# Side-chain changes in an antibody Fv directed at a Thermoprotei GNAT family N-acetyltransferase

The site on this GNAT family N-acetyltransferase from Thermoprotei poses a problem of mixed chemistry. Glutamates, arginines and a lysine lie among nonpolar side chains, spread over helices, strands and loops. A binder has to cover the nonpolar surface without leaving charged groups cut off from both water and a partner.

Target sequence: MTEVVRRGSVYYVRFSDGSKAYLAFEIEGNVMKLLETYTPPRYRGKGYAKLLVERAIRDAKAQGLKVYPVCSYAVYYFIKNPSERDVLVSPLPGMSDEELEKLFKERIKEERQRKA

Starting Fv: VH: QVQLQQSDAELVKPGASVKISCKASGYIFTFYFMHWAKQKPEQGLEWIGYIDPQFGVTKYNEKFKGKATLTADKSSSTAYMQLNSLTSEDSAVYFCKRSSQGHWGQGTTLTVSS VL: DIQMTQSPASLSVSVGETVTITCRASENVNNELAWYQQKQGKSPQLLVYAASNLADGVPSRFSGSGSGTQYSLKINSLQSEDFGSYYCQHSFGYPLTFGGGTRLEIK

Co-folded model of the target and the binder:
Amino acid sequence: MTEVVRRGSVYYVRFSDGSKAYLAFEIEGNVMKLLETYTPPRYRGKGYAKLLVERAIRDAKAQGLKVYPVCSYAVYYFIKNPSERDVLVSPLPGMSDEELEKLFKERIKEERQRKA
Amino acid sequence: QVQLQQSDAELVKPGASVKISCKASGYIFTFYFMHWAKQKPEQGLEWIGYIDPQFGVTKYNEKFKGKATLTADKSSSTAYMQLNSLTSEDSAVYFCKRSSQGHWGQGTTLTVSS
Amino acid sequence: DIQMTQSPASLSVSVGETVTITCRASENVNNELAWYQQKQGKSPQLLVYAASNLADGVPSRFSGSGSGTQYSLKINSLQSEDFGSYYCQHSFGYPLTFGGGTRLEIK
Repeated sequence: MTEVVRRGSVYYVRFSDGSKAYLAFEIEGNVMKLLETYTPPRYRGKGYAKLLVERAIRDAKAQGLKVYPVCSYAVYYFIKNPSERDVLVSPLPGMSDEELEKLFKERIKEERQRKA
Repeated sequence: QVQLQQSDAELVKPGASVKISCKASGYIFTFYFMHWAKQKPEQGLEWIGYIDPQFGVTKYNEKFKGKATLTADKSSSTAYMQLNSLTSEDSAVYFCKRSSQGHWGQGTTLTVSS
Repeated sequence: DIQMTQSPASLSVSVGETVTITCRASENVNNELAWYQQKQGKSPQLLVYAASNLADGVPSRFSGSGSGTQYSLKINSLQSEDFGSYYCQHSFGYPLTFGGGTRLEIK
């Protein structure tokens, strides 16, 4: 059973081995910022990051918040789901696919440099 | 360990301008807004505004429009606040603060004296 | 602008006592409220975010509560290192505003 739980500033799914996939966020000035996603290697490629982002979007809409996709996966989600872009905070809803792809690549590069 | 290192204290004359820096380390600079706050002795804290270093977008407290200008340099991971047309009312400690998890710079004391 | 009214302005208490500081917003701030501690000559340090979540490394004797327009910071069994100034701040829109502060002094 896959249930997304919110606690504090984190959405997570707990697996039977005790590990978690998670999405860290913050809310400020009517914006929910999607800061970091993590999925344990055993559970990658199974759509858990998508479940986490989709839960955050539902909650943001219910609270009248806009969404700021900070981490690379969150940017990727909105590249692949253009119908959801209306929830994004300015200037993001007006960005072209090319501009979002550039942002995504930049975020990947920055994340890799942080880990290096 | 997130660190925000601000530039040194400034002693300046009325009418001058000053540019205070805030060098960020220990995190991805473009992922967080940088806020600025003013604190005068016995008057508490006032929010000045923020900059989004990713896009250069700023938001100002109306009280500080025309007084403060916020910029950021991605390549050096440094945020700046310029204060113009200084008066004794601008004498204060100024802080930068990252938008998340309570990370503050150490403060920069500005003294405007004739 | 949302005004934050903080009380008391100052408080003189002894080690071991329990203290409650309150913060009233002029409008609903939807739990987007933080509490900061500031020692003399230092920068503020985050205690509580989103009204009730304790920041990393903050002792469990601190707790935040409230909703809507009324928020509180509680310090159980006050320690000598807890003396200083306390500020609330909302982040439910702009401008962000701080409460006027509470100076917590040793009796």

All structures and binding outcomes here are computed predictions, not experimental measurements. The prefixes H: and L: mark the binder's heavy and light chains, and residues without a prefix belong to the target. Numbering runs sequentially along each chain and follows no antibody scheme. Each mutant is made from, and compared with, the baseline, meaning the best design up to that point.

## 1. L:Y94Q

The predicted verdict on L:Y94Q is an equivalent binder. In CDR-L3, the tyrosine rests against the target loop residue G29, whereas glutamine finds no lasting partner. Elsewhere, H:F31 gains a backbone hydrogen bond to K33 and contact with E110, and H:F33 reaches E28. The ring appears dispensable, but its removal brings no advantage, so the starting design remains the baseline.

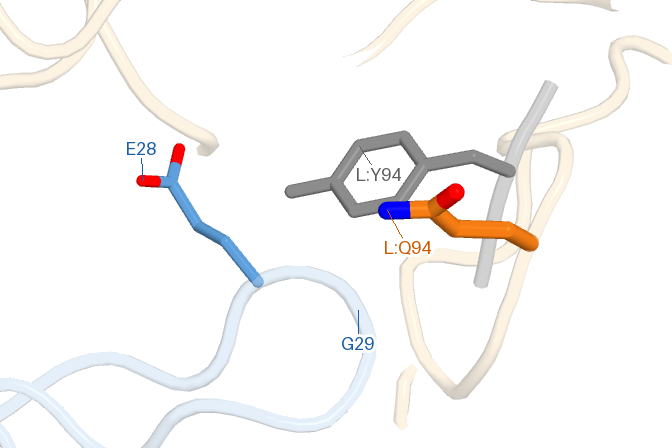
L:Y94Q is shown beside E28 and G29, with the old side chain in gray, the new one in orange and target residues in blue. Only one of the repeated predictions is pictured each time, with dashes for its possible hydrogen bonds; a bond that most other predictions lack is treated as absent in the text.

## 2. H:Y32F

In summary, H:Y32F is a large predicted setback. This CDR-H1 tyrosine lies against L35 on a target strand. Phenylalanine keeps the ring and drops only the hydroxyl, yet the mutant cannot be placed reliably on the target. The baseline shows no hydrogen bond from that hydroxyl to the target, so the contacts do not explain the loss.

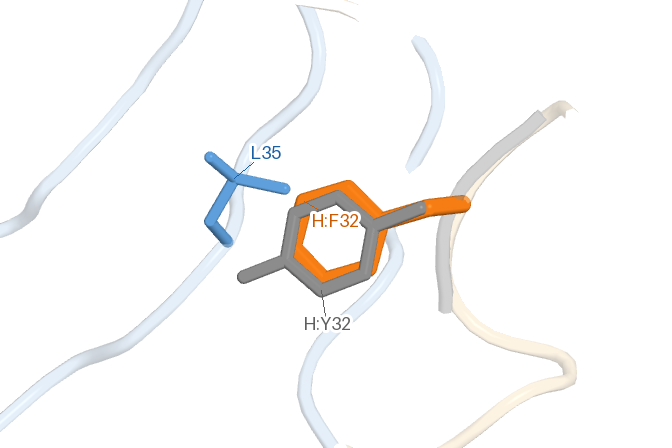
H:Y32F is laid onto the earlier design's pose, next to target residue L35.

## 3. H:F33Y

Relative to the baseline, H:F33Y sharply reduces predicted binding. The CDR-H1 phenylalanine sits against the strand residues K33 and Y68, where a ring suits both the lysine's hydrocarbon stem and the aromatic neighbor. With tyrosine, the binding geometry becomes uncertain. The added hydroxyl may be hard to accommodate here.

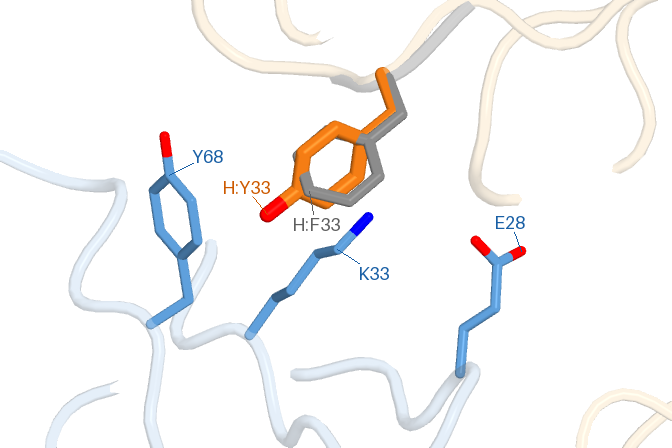
H:F33Y is superimposed on the earlier design's pose, with E28, K33 and Y68.

## 4. H:F55Y

With H:F55Y, affinity is expected to fall steeply. In CDR-H2, the phenylalanine covers a nonpolar patch formed by P91, M95 and L103. The tyrosine mutant yields no trustworthy complex. A plausible reason is that the hydroxyl would have to shed water against side chains that offer little hydrogen bonding in return.

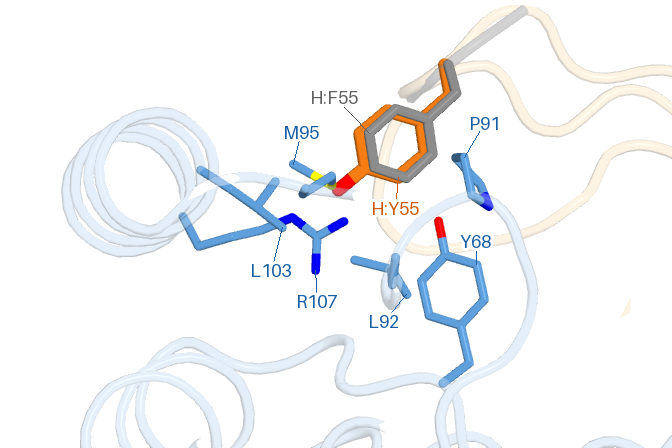
H:F55Y is laid onto the earlier design's pose among Y68, P91, L92, M95, L103 and R107.

## 5. H:G26L

H:G26L is modelled as a severely impaired binder. The backbone of this CDR-H1 glycine forms a hydrogen bond with the helix residue R114. Leucine holds no steady contact with the target, and the binder shifts position. Glycine permits backbone angles that other residues disfavor, so the change may distort the loop.

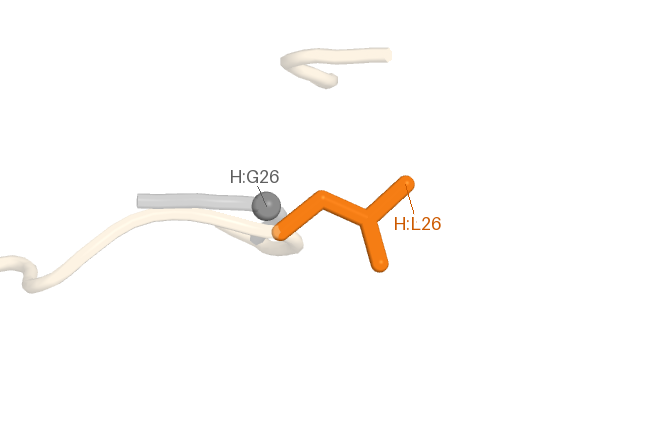
H:G26L is shown with the old binder laid onto the new pose and no target residue near enough to draw.

## 6. L:Y49E

For L:Y49E, the prediction is a major setback. This framework tyrosine only grazes S9 in a target loop, but with glutamate the Fv has no well-defined placement. So slight a contact does not account for the result. The ring may support the neighboring binder loops, or added negative charge may be unwelcome near a glutamate-rich site.

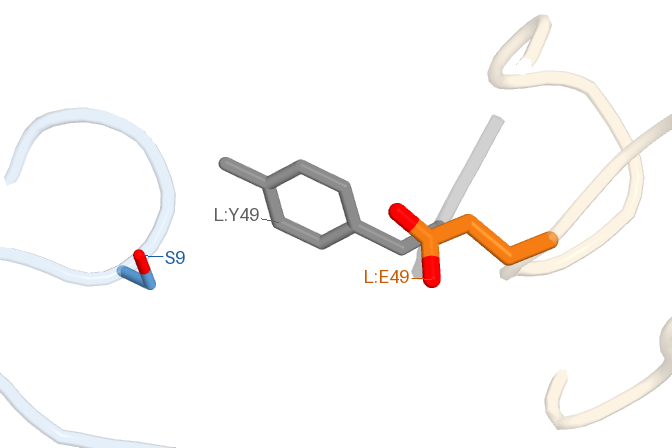
L:Y49E is shown with target residue S9.

## 7. H:F33W

The computed effect of H:F33W is to weaken binding greatly. Where phenylalanine fits against K33 and Y68, tryptophan leaves the complex without a dependable arrangement. Both tryptophan and tyrosine add bulk and a polar group, which suggests that aromatic character alone is not enough at this position.

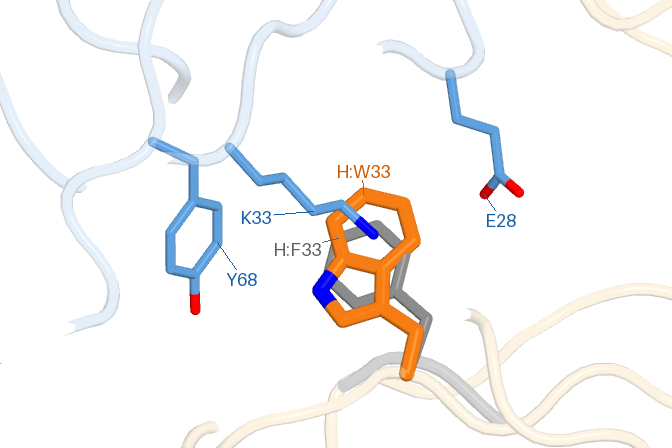
H:F33W is overlaid on the earlier design's pose beside E28, K33 and Y68.

## 8. L:Y94M

With L:Y94M, affinity is predicted to increase. The tyrosine's packing against G29 gives way to a light touch of methionine on G29 and N30. In the heavy chain, H:F31 gains a backbone hydrogen bond to K33, H:F33 meets E28, and H:F55 meets Y68.

A flexible, nonpolar side chain may let the heavy-chain loops settle more closely. Glutamine produces some of the same gains without benefit, however, so they are at most a partial explanation. This mutant becomes the baseline.

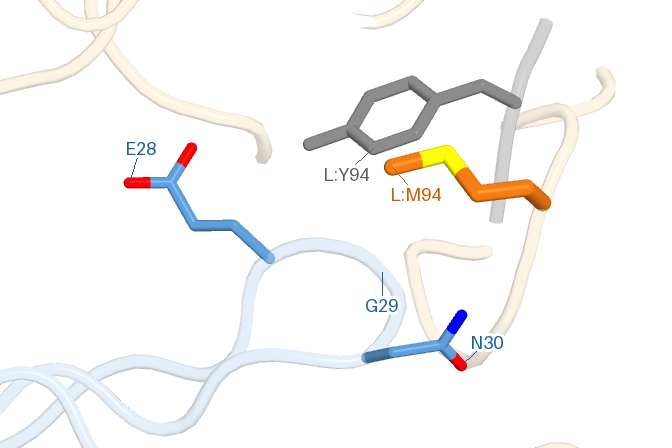
L:Y94M is shown alongside E28, G29 and N30.

## 9. H:F33Y

On the baseline carrying L:Y94M, the predicted verdict on H:F33Y is a badly impaired binder. Phenylalanine now contacts E28, K33 and Y68, while tyrosine keeps K33 and Y68 but loses E28. Because the penalty appears in both backgrounds, it probably reflects a poor local fit of the hydroxyl.

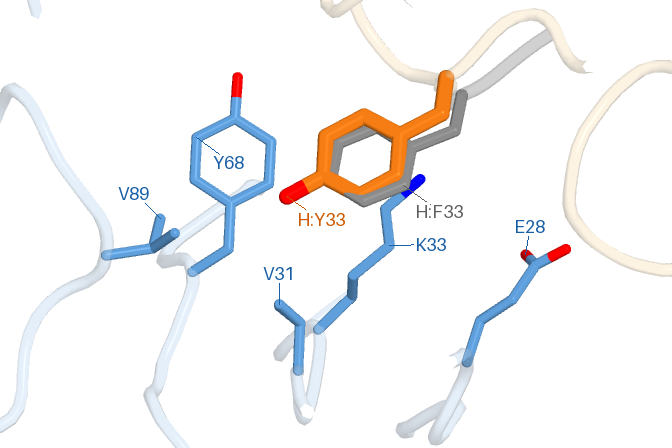
H:F33Y is shown among E28, V31, K33, Y68 and V89.

## 10. H:D52M

H:D52M amounts to a large setback in computed binding. The CDR-H2 aspartate both lies against Y68 and forms a hydrogen bond with it. Methionine contacts Y68 and V89 but gives up that bond. Although H:F33 gains V31, H:F31 loses its backbone hydrogen bond to K33 and H:Y32 leaves L35. Extra nonpolar contact seems a poor substitute for a short, directional polar interaction.

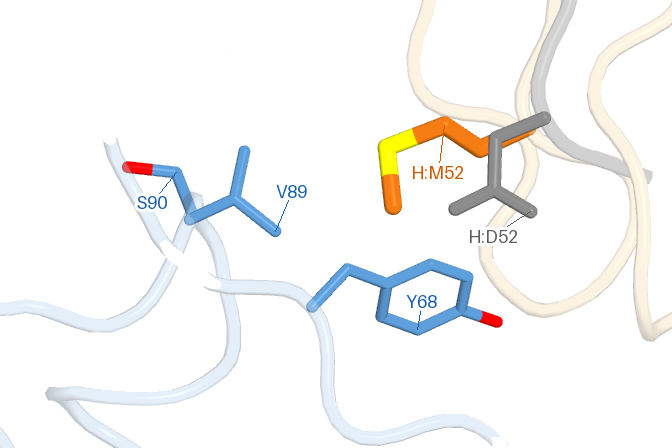
H:D52M is shown with Y68, V89 and S90.

## 11. H:D52K

Compared with the baseline, H:D52K strongly reduces modelled binding. Lysine replaces the compact, negative partner of Y68 with a long, positive side chain, and no reliable binding mode emerges. Together with the methionine result, this points to a need for a short hydrogen-bond acceptor, although size and charge are not separated.

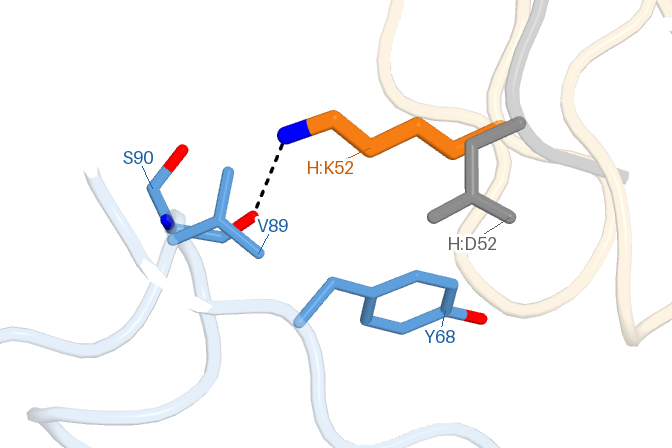
H:D52K is shown near Y68, V89 and S90.

## 12. H:S100R

After H:S100R, affinity is expected to drop substantially. In the baseline, this CDR-H3 serine makes a backbone hydrogen bond to E28. Arginine instead lies against L35 and forms no salt bridge, despite the nearby glutamates. H:G26 regains its backbone hydrogen bond to R114, which does not compensate. A small residue may be what lets CDR-H3 approach the target strand.

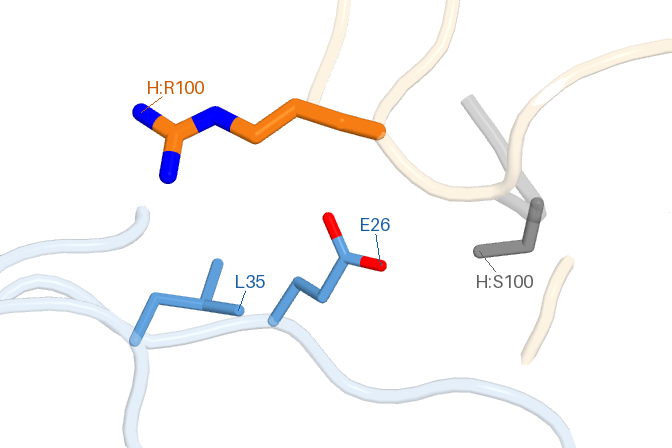
H:S100R is shown with E26 and L35, the old binder laid onto the new pose.

## 13. L:E32Q

L:E32Q is predicted to be an improved binder. In the baseline, the CDR-L1 glutamate forms a salt bridge with R6 and rests against I27. Glutamine keeps the I27 contact and trades the salt bridge for a hydrogen bond to the G29 backbone. L:Y49 also gains a hydrogen bond to S9.

The amide has nearly the same shape as the carboxylate but is neutral and can donate hydrogen bonds. Near the acidic E26 and E28, removing a negative charge may be worth more than the salt bridge. The change joins L:Y94M in the baseline.

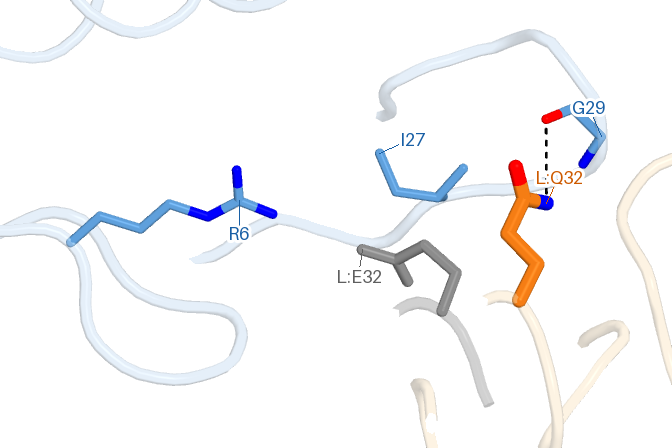
L:E32Q is shown with R6, I27 and G29.

## 14. H:Y32A

The prediction for H:Y32A is a setback. Tyrosine now lies against both E26 and L35, whereas alanine only brushes K33. The hydrogen bonds from H:T30 to R107 and from L:Y49 to S9 disappear. H:S100 gains packing with E28 and L:S91 gains a backbone-to-backbone hydrogen bond with G29, but these apparently cannot replace what is lost with the ring.

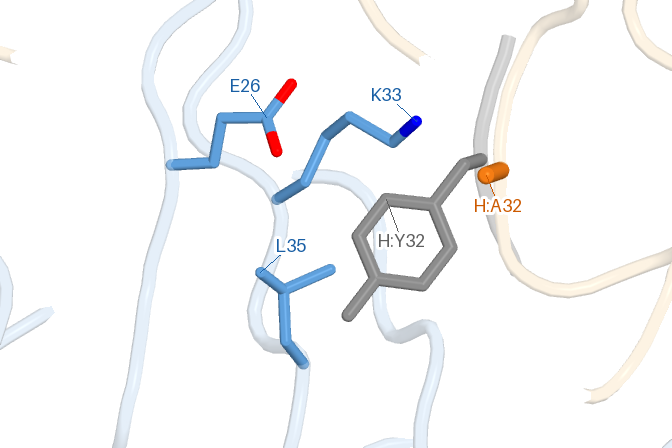
H:Y32A is shown beside E26, K33 and L35.

## 15. H:Y32L

Relative to the baseline, H:Y32L reduces predicted binding. Leucine preserves the contact with L35 but not with E26. H:S100 exchanges a hydrogen bond to E28 for packing, and the L:S91 backbone again bonds to that of G29.

With phenylalanine, alanine and leucine all disfavored, the whole tyrosine side chain seems to matter. The contacts do not show why phenylalanine, tested on an earlier baseline, costs the most.

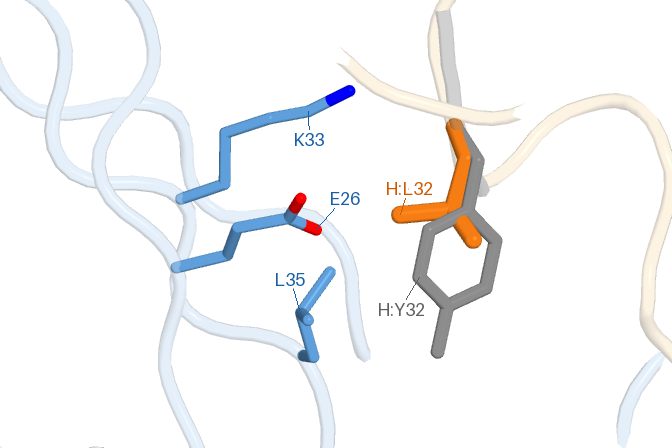
H:Y32L is shown with E26, K33 and L35.

## 16. H:F31V

With H:F31V, affinity is predicted to decrease sharply. This CDR-H1 phenylalanine spans the loop residues V70 and C71 and the helix residues R107 and E111. Valine retains only the backbone hydrogen bond to K33, and the binder moves. H:I28 loses E111 and R114, and H:T30 loses its hydrogen bond to R107.

New hydrogen bonds link L:N30 to Q63 and L:S91 to the I27 backbone, and H:S100 settles against E28, without restoring the predicted binding. Valine is probably too short to anchor CDR-H1 against the helix, and the change is not kept.

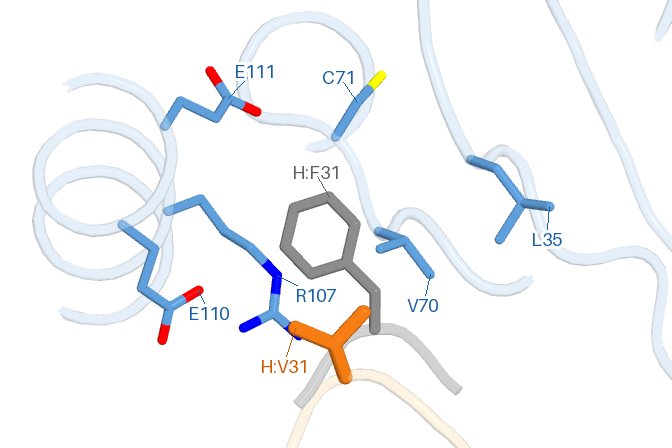
H:F31V is shown among L35, V70, C71, R107, E110 and E111.

## The final design and the target's preferences

The best design carries L:Y94M and L:E32Q on an unchanged heavy chain. It is predicted to bind far better than the starting Fv, and its interface is modelled with confidence.

Final Fv: VH: QVQLQQSDAELVKPGASVKISCKASGYIFTFYFMHWAKQKPEQGLEWIGYIDPQFGVTKYNEKFKGKATLTADKSSSTAYMQLNSLTSEDSAVYFCKRSSQGHWGQGTTLTVSS VL: DIQMTQSPASLSVSVGETVTITCRASENVNNQLAWYQQKQGKSPQLLVYAASNLADGVPSRFSGSGSGTQYSLKINSLQSEDFGSYYCQHSFGMPLTFGGGTRLEIK

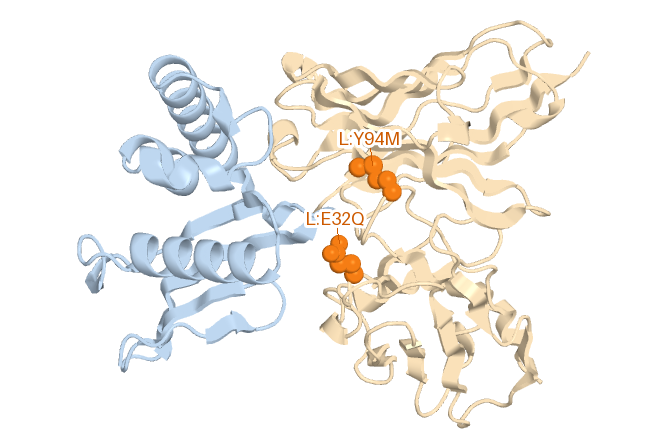
The whole final complex is shown with the target in pale blue, the binder in pale orange and the side chains changed by L:Y94M and L:E32Q as orange spheres.

The predictions favor an interface carried by heavy-chain aromatics. Phenylalanine suits H:31 between the target's loop and helix, H:33 against E28, K33 and Y68, and H:55 over Y68, P91, L92 and M95. Tyrosine suits H:32 against E26 and L35.

Around these rings, the favored residues are small: aspartate at H:52 to bond with Y68, serine at H:100 beside E28, and glycine at H:26. H:I28, H:T30, H:Q54 and H:K74 engage the helical surface, and H:H35 and H:S99 bond to the strand glutamates, though none of these is tested by substitution. In the light chain, the predictions favor a neutral amide at L:32, a flexible nonpolar side chain at L:94 and the existing tyrosine at L:49.

They argue against adding a hydroxyl at H:33 or H:55, enlarging H:33, trimming H:31 or H:32, placing longer side chains at H:26, H:52 or H:100, and putting negative charge at L:32 or L:49.